The target is the Halobacterial output domain-containing protein from Natronoarchaeum.

Target sequence: MSDGSDDRDTGRRFTFDPDEQPSTVVTEAVAEVRDLEQDELPPLYDAIDGDRLDDVVRSDDPLPAGEPVRVRFRYAGCEITVTSHGAITVSEVDSDDDR

Starting nanobody, numbered sequentially along the chain: QVQLVESGGGLVQAGGSLRLSCAASGNSFSIILAGWYRQTPGSQRELVATIIYLGKTDAGNTNYVDSVKGRFTISGDNAKNTVYLQMSSLKPEDTAVYYCNLGLRNNGSGKKGHYWGQGTQVTVSS

Modelled complex:
């Protein structure tokens, strides 16, 4: 990638529609970012409870003062941010150099 | 319905500590997320800290505004429908009315809502 690509920052943005489960889109997004099949990923529940993620992020009630619900966690060598506005951001965490 | 009671505010010298509590009345609800907010006269209410429960860890997924990071800790006890804000190394600029907001899910119907406490004054003197 030229200068328009991120390094390991992400550039990898995904979205989920109101009828999609955020937890499902997270595993699909991570598989795509890592260039792996989904069955090659560790189970999501080793990192978070996917049903709870879906429940919290899909809430129709935003945080007071208009703040979106925002969740950040690590899964399968990536840092993931999910918002109630339908955004998912996936960034690979550096290998040995970083930790 | 649901009533939230904040407590723990008061007057404290700079460098001191306070622990705020926010308890929801009613036993048919679960906390799914919570936050502490603060407001000074003439200003918008601002977010201080949030905690979101994702099930796998008891600590919750926490976020803080930069000005309190490292000094404030949000935590909760879902069995008691209570959320806490431990404030340490308090500064005069932390003076405000502090409000909790609980995102609750009705255990029977699954209906969700956000509920505000009445507010508790925190005053930090120099």
């Amino acid at each position: 990638m030229s200068d328009g690509s991120d390094d390991r920052d992400t550039g990898r943005r995904f979205t989920f529609d109101p009828d999609e489960q955020p937890s499902t889109v997270v595993t699909e997004a991570v598989a795509e970012v890592r260039d792996l099949e989904q069955d090659e990923l560790p189970p999501l529940y080793d990192a978070i409870d996917g049903d709870r993620l879906d429940d919290v992020v899909r809430s129709d009630d935003p945080l007071p003062a208009g703040e979106p619900v925002r969740v950040r966690f690590r899964y399968a060598g990536c840092e993931i941010t999910v918002t109630s506005h339908g955004a998912i951001t996936v960034s690979e965490v550096d290998s040995d150099d970083d930790r | 319905q649901v009533q939230l009671v904040e407590s723990g505010g008061g007057l404290v010298q700079a460098g001191g500590s306070l622990r705020l509590s926010c308890a929801a009345s009613g036993n048919s609800f679960s906390i799914i997320l919570a936050g502490w907010y603060r407001q000074t006269p003439g200003s918008q209410r601002e977010l201080v800290a949030t905690i979101i429960y994702l099930g796998k860890t008891d600590a919750g997924n926490t976020n803080y505004v930069d000005s309190v990071k490292g000094r404030f800790t949000i935590s909760g006890d879902n069995a008691k429908n209570t959320v806490y804000l431990q404030m340490s190394s308090l500064k005069p600029e932390d003076t405000a009315v502090y409000y909790c907001n609980l995102g609750l899910r009705n255990n029977g119907s699954g209906k969700k809502g956000h509920y505000w406490g009445q507010g508790t004054q925190v005053t930090v003197s120099s």

All structures and binding outcomes here are computed predictions, and none has been measured.

Step 1 makes the binder edits T50P/N101V. T50 in CDR2 has no steady contact with the target, while N101 in CDR3 rests against target P64. The thing to know about this pair is that it weakens the predicted interaction, so the starting nanobody remains the working design. The variant cannot be placed on the target with confidence. Proline may distort the CDR2 backbone, but the effects of the two edits cannot be separated.

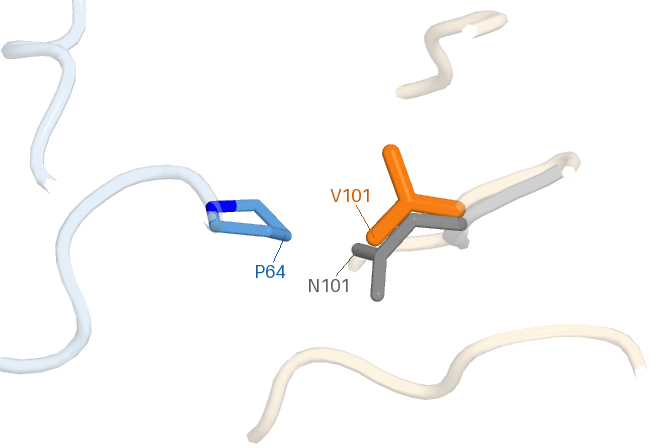
N101V near target P64, with the variant laid onto the earlier design's pose, the old side chain in gray, the new one in orange and the target in blue. Throughout, dashed lines are the polar contacts of just the one model drawn; the text counts only contacts that most of the models share.

Step 2 is L54K in CDR2. L54 lies against target V71 and forms a main-chain hydrogen bond with the backbone of target D49. Once lysine is introduced, the modelled interaction weakens, and the edit is dropped. No reliable pose emerges. A charged side chain is plausibly a poor match for the nonpolar surface around V71.

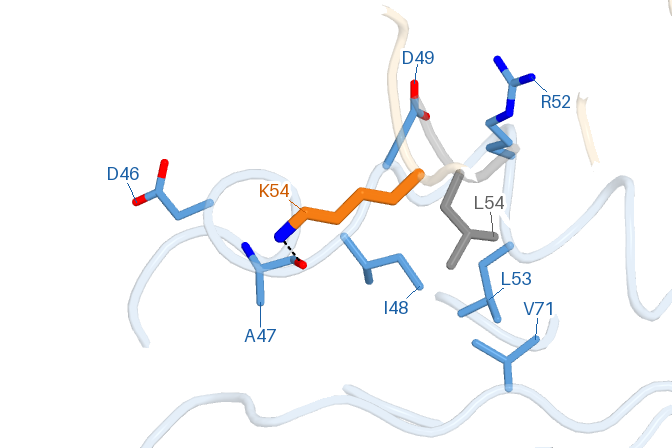
L54K with target residues including I48, D49, R52 and V71.

Step 3 is I52S, at a CDR2 residue that touches target V56. Predicted binding, given I52S, drops, and isoleucine stays. The pose is again uncertain, but small, polar serine probably cannot cover the valine as a larger hydrocarbon side chain does.

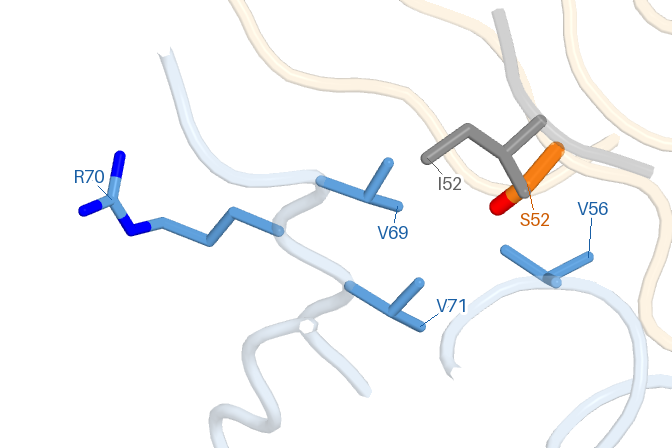
I52S with target V56, V69, R70 and V71.

Step 4 is I52L, replacing the same isoleucine beside target V56. In the prediction, it renders the binder about as sticky as before, and the working design is unchanged. Leucine reaches target V56, V69 and V71, and binder I32 picks up target D55. Taken with the serine result, this suggests that nonpolar bulk matters here more than its exact branching.

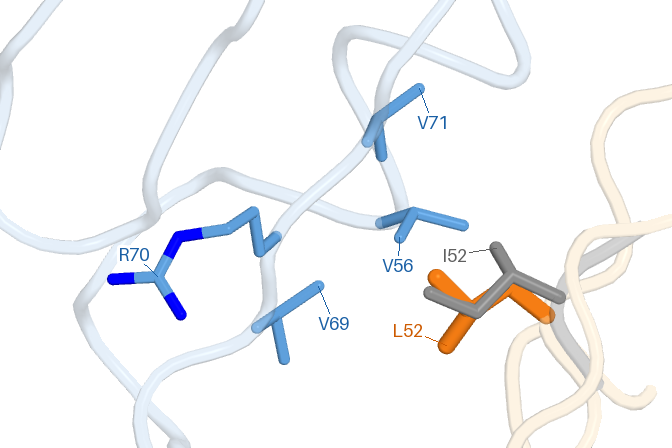
I52L with target V56, V69, R70 and V71.

Step 5 is Y53Q in CDR2, where the tyrosine only grazes target R52. Per the model, the edit probably does little to affinity, and it is not kept. Q53 makes a backbone hydrogen bond to R52. Such a bond may simply replace one with water, for little net gain.

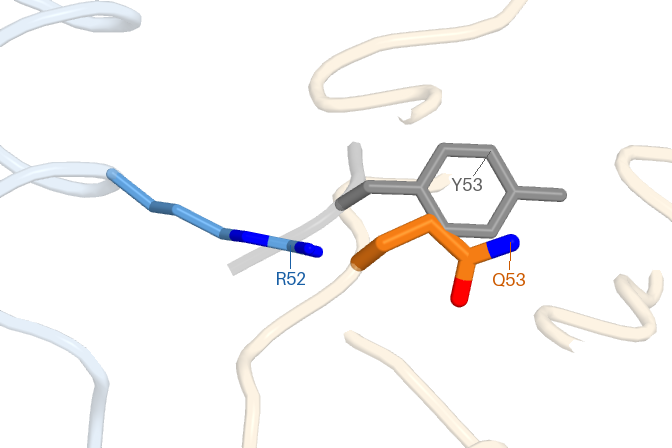
Y53Q beside target R52.

Step 6 is L54Y, at the leucine that contacts target V71 and the backbone of target D49. The main point is that it leaves the predicted interaction roughly alone, so leucine stays. There is no trustworthy pose to read contacts from. Tyrosine may be tolerated better than lysine because it is uncharged and offers a broad nonpolar face.

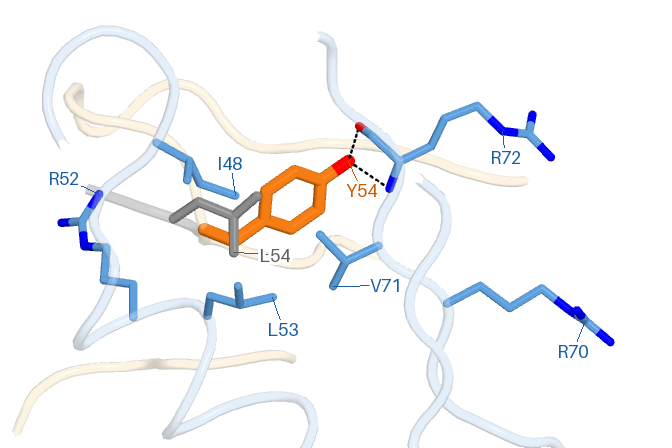
L54Y with target residues including I48, L53, V71 and R72.

Step 7 is G103F in CDR3, where glycine makes no consistent target contact. Once phenylalanine is introduced, the computed interaction strengthens, and G103F enters the working design. The ring settles against target S59 and P62. Binder H114 also gains a hydrogen bond to the backbone of target D61 and contacts with target P62 and L63. The ring likely fills empty space and helps seat CDR3 along this target loop.

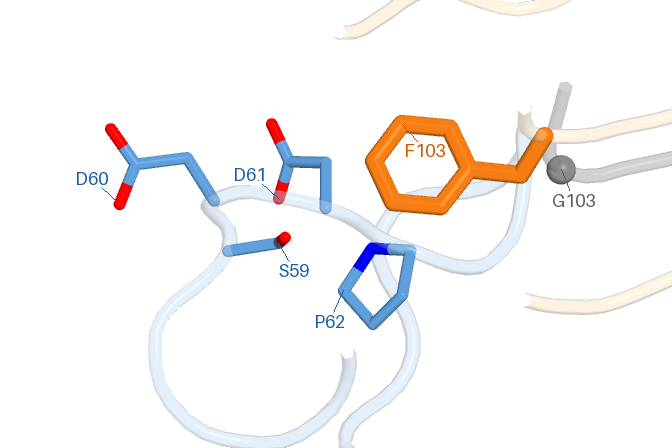
G103F with target S59, D60, D61 and P62.

Step 8 is K112A, at a CDR3 lysine that forms a salt bridge with target D55. Predicted binding, given this edit, stays about level, and lysine is retained. Alanine has no stable contact, and binder N101 and F103 lose target P64 and P62, respectively. Meanwhile, binder I32 and Y53 engage target R52, and binder K56 meets target Y45. Either the salt bridge contributes little or the new contacts make up for it.

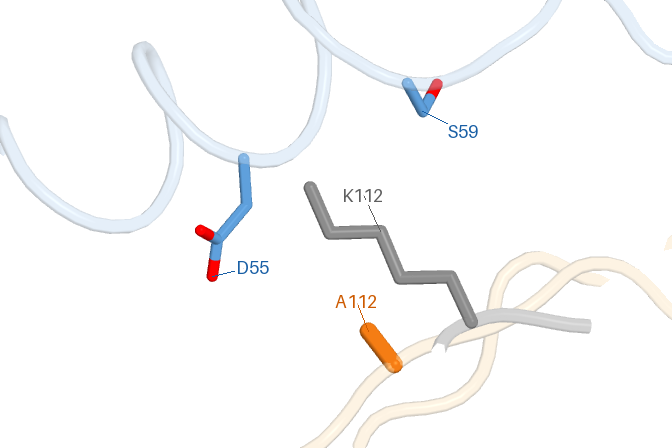
K112A with target D55 and S59.

Step 9 is Y53F, which removes the hydroxyl from the ring that brushes target R52. In the model, it makes the binder stickier toward the target, and it joins G103F in the working design. F53 still hardly touches R52, so its own contacts do not explain the gain. Binder K56 now lies against target Y45 and I48, which may reflect a small shift in how CDR2 sits.

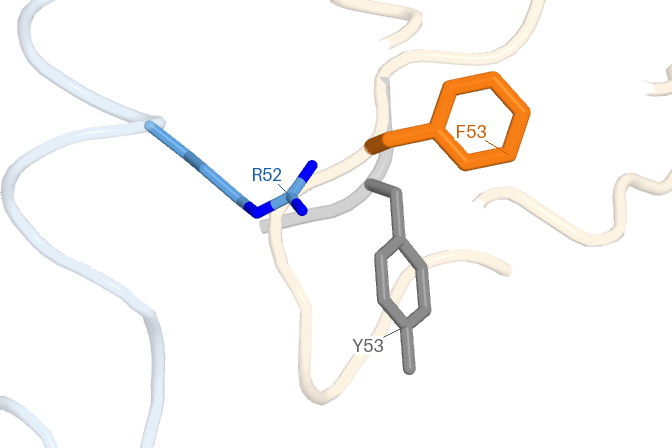
Y53F beside target R52.

Step 10 is I32L/N101M. In the working design, I32 in CDR1 touches target V56, and N101 touches target P64. Per the model, the pair probably boosts affinity, and both edits are carried forward. L32 rests on target D55, while M101 spans target L63 and P64. Binder I31 gains a backbone hydrogen bond to target R52, binder L33 meets target P62, and framework Y37 bonds to the backbone of target P64. Binder K112 loses its hydrogen bond to target S59, and binder H114 leaves target L63. Flexible, nonpolar methionine plausibly suits the leucine and proline surface, though neither edit can be credited alone.

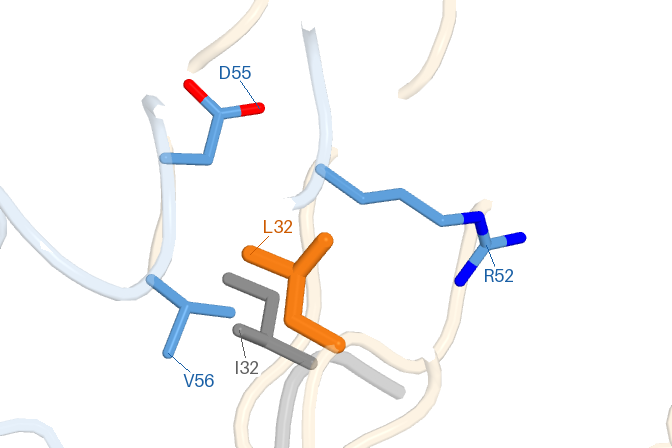
I32L with target R52, D55 and V56.

Step 11 is F53L/H114D. F53 only skims target R52, whereas H114 in CDR3 hydrogen-bonds to the backbone of target D61 and P62 and leans on P62 and P64. The thing to know is that the pair greatly weakens the predicted interaction, and it is discarded. Binder L53 still skims R52, but D114 keeps just a faint touch on P62. Binder Y37 loses its hydrogen bond to P64, and binder L47 and M101 come off target L63. Aspartate is the likelier cause, since it cannot donate hydrogen bonds as histidine can and brings negative charge near target D61, but it is not tested alone.

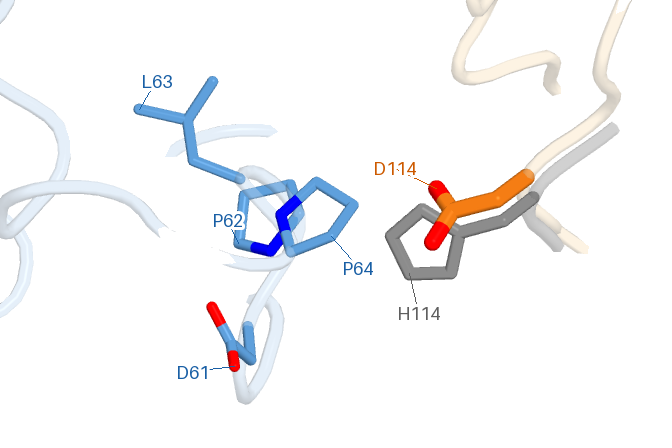
H114D with target D61, P62, L63 and P64.

Step 12 is I31L in CDR1, where I31 makes a backbone hydrogen bond to target R52. Once leucine is introduced, the modelled interaction persists almost unaltered, and the working design keeps isoleucine. The hydrogen bond survives, likely because it does not depend on the side chain. Binder L47 and M101 lose target L63 here too, so those losses alone seem unlikely to explain the previous step.

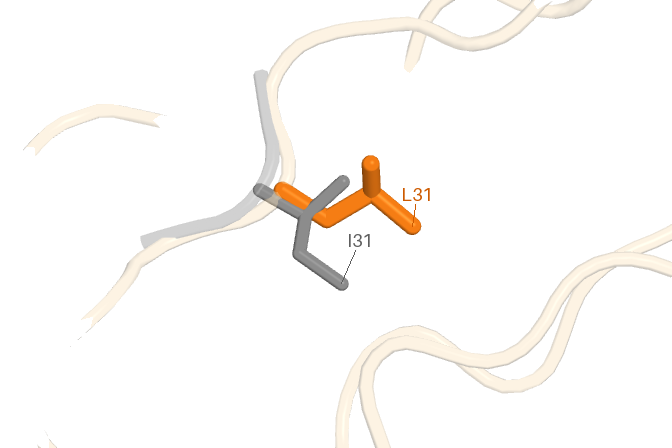
I31L, with no target residue close enough to be drawn.

Step 13 is R105K in CDR3. R105 forms a salt bridge with target D55 while sitting near the like charge of target R52. Expected binding, given R105K, stays roughly level, and arginine remains. Lysine keeps the salt bridge and lies against D55, and binder K112 regains its hydrogen bond to target S59. Either positive side chain appears able to serve this aspartate.

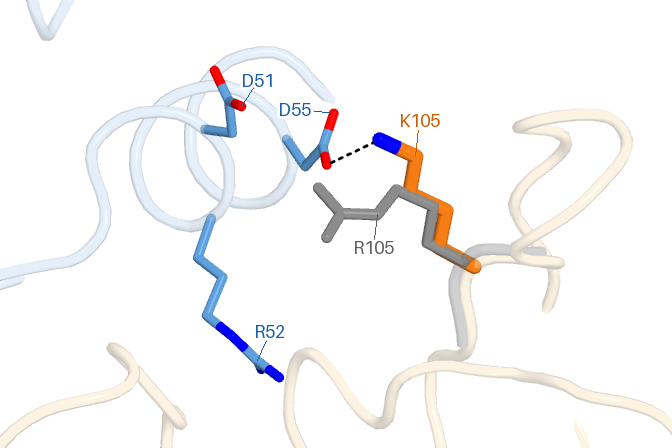
R105K with target D51, R52 and D55.

Step 14 is L33M/F103I. L33 in CDR1 touches target P62, and F103 covers target S59 and P62. In the prediction, the pair renders the binder far less sticky, and neither edit is kept. M33 shifts to target L63, and I103 finds no steady contact. Binder Y37 loses its hydrogen bond to target P64, and binder L47 and T50 leave L63. New contacts from binder K112 to the target D55 backbone and from binder H114 to target D61 do not compensate. Shorter, branched isoleucine probably cannot reach where the ring does, which fits step 7, although methionine may share the blame.

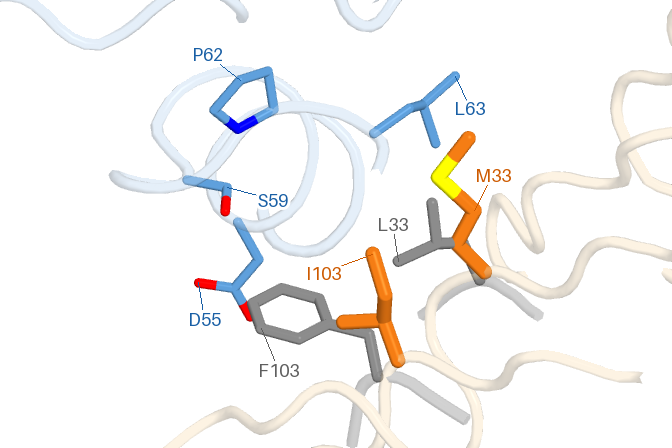
L33M/F103I with target D55, S59, P62 and L63.

Step 15 is L54P/R105Y. L54 now touches target I48 and V71 and bonds to the target D49 backbone, while R105 pairs with target D55. Per the model, these edits probably lower affinity by a large margin, and they are dropped. P54 still touches I48 and V71, but proline has no amide hydrogen and the backbone bond is gone. Y105 only grazes D55, binder M101 loses target L63, and binder K112 gains a bond to target S59. Losing the backbone bond, the salt bridge or both could account for the result.

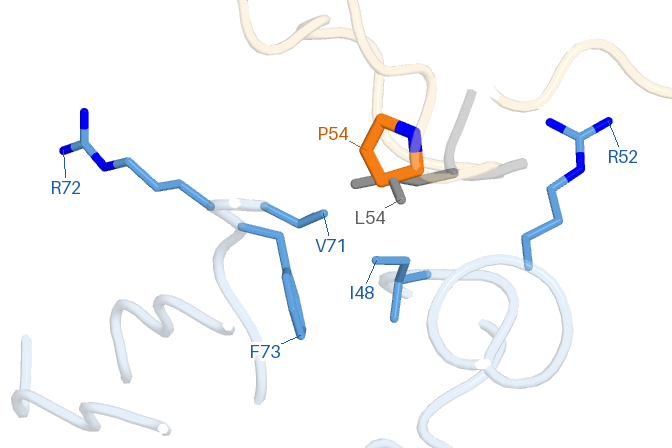
L54P with target I48, R52, V71, R72 and F73.

Step 16 is L33S/L54I. L33 sits on target P62, and L54 engages target I48, D49 and V71. What matters is that the pair leaves the predicted interaction about where it was, so the working design stands. S33 hydrogen-bonds to the P62 backbone and touches target L63. I54 keeps the D49 bond and contacts target I48, L53, V71 and F73. Binder I52 gains L63 as binder L47 loses it, and binder H114 lets go of P62. The gains and losses may simply cancel.

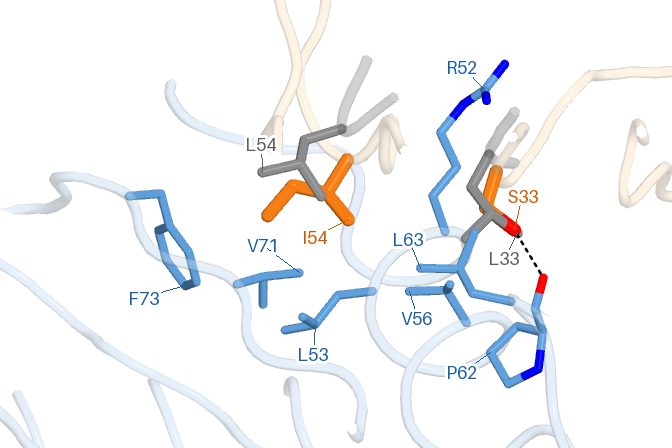
L33S/L54I with target residues including L53, P62, L63, V71 and F73.

The best design overall carries I32L/Y53F/N101M/G103F. Its predicted binding is far better than that of the starting nanobody, and its interface is modelled with moderate confidence.

Final sequence: QVQLVESGGGLVQAGGSLRLSCAASGNSFSILLAGWYRQTPGSQRELVATIIFLGKTDAGNTNYVDSVKGRFTISGDNAKNTVYLQMSSLKPEDTAVYYCMLFLRNNGSGKKGHYWGQGTQVTVSS

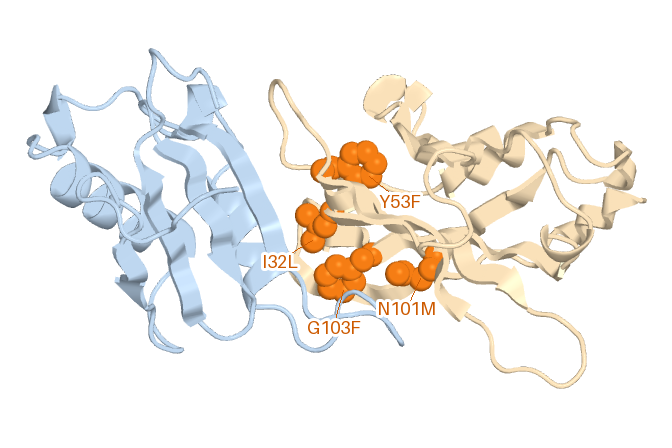
The whole final complex, with the target in pale blue, the binder in pale orange and the side chains of I32L/Y53F/N101M/G103F as orange spheres.

The predictions favor a binder that covers the target loop from S59 to P64 with large, mostly nonpolar side chains and hydrogen-bonds to its backbone. On the binder, that means phenylalanine at 103 and histidine at 114, supported by framework Y37, L47 and W116. Methionine at 101 is favored in combination with leucine at 32.

Against the patch formed by target I48, V56 and V71, they favor isoleucine or leucine at binder position 52, and at 54 a bulky, uncharged residue able to keep the backbone bond to target D49. Phenylalanine is preferred to tyrosine at binder position 53, despite little direct contact. Target D55 is suited by arginine or lysine at binder position 105, while the charge at 112 appears dispensable.

The binder edits to avoid on these predictions are serine at 52 and lysine at 54. Proline at 50 or 54, isoleucine at 103, tyrosine at 105 and aspartate at 114 also look unfavorable, with less certainty because each appears only alongside another edit.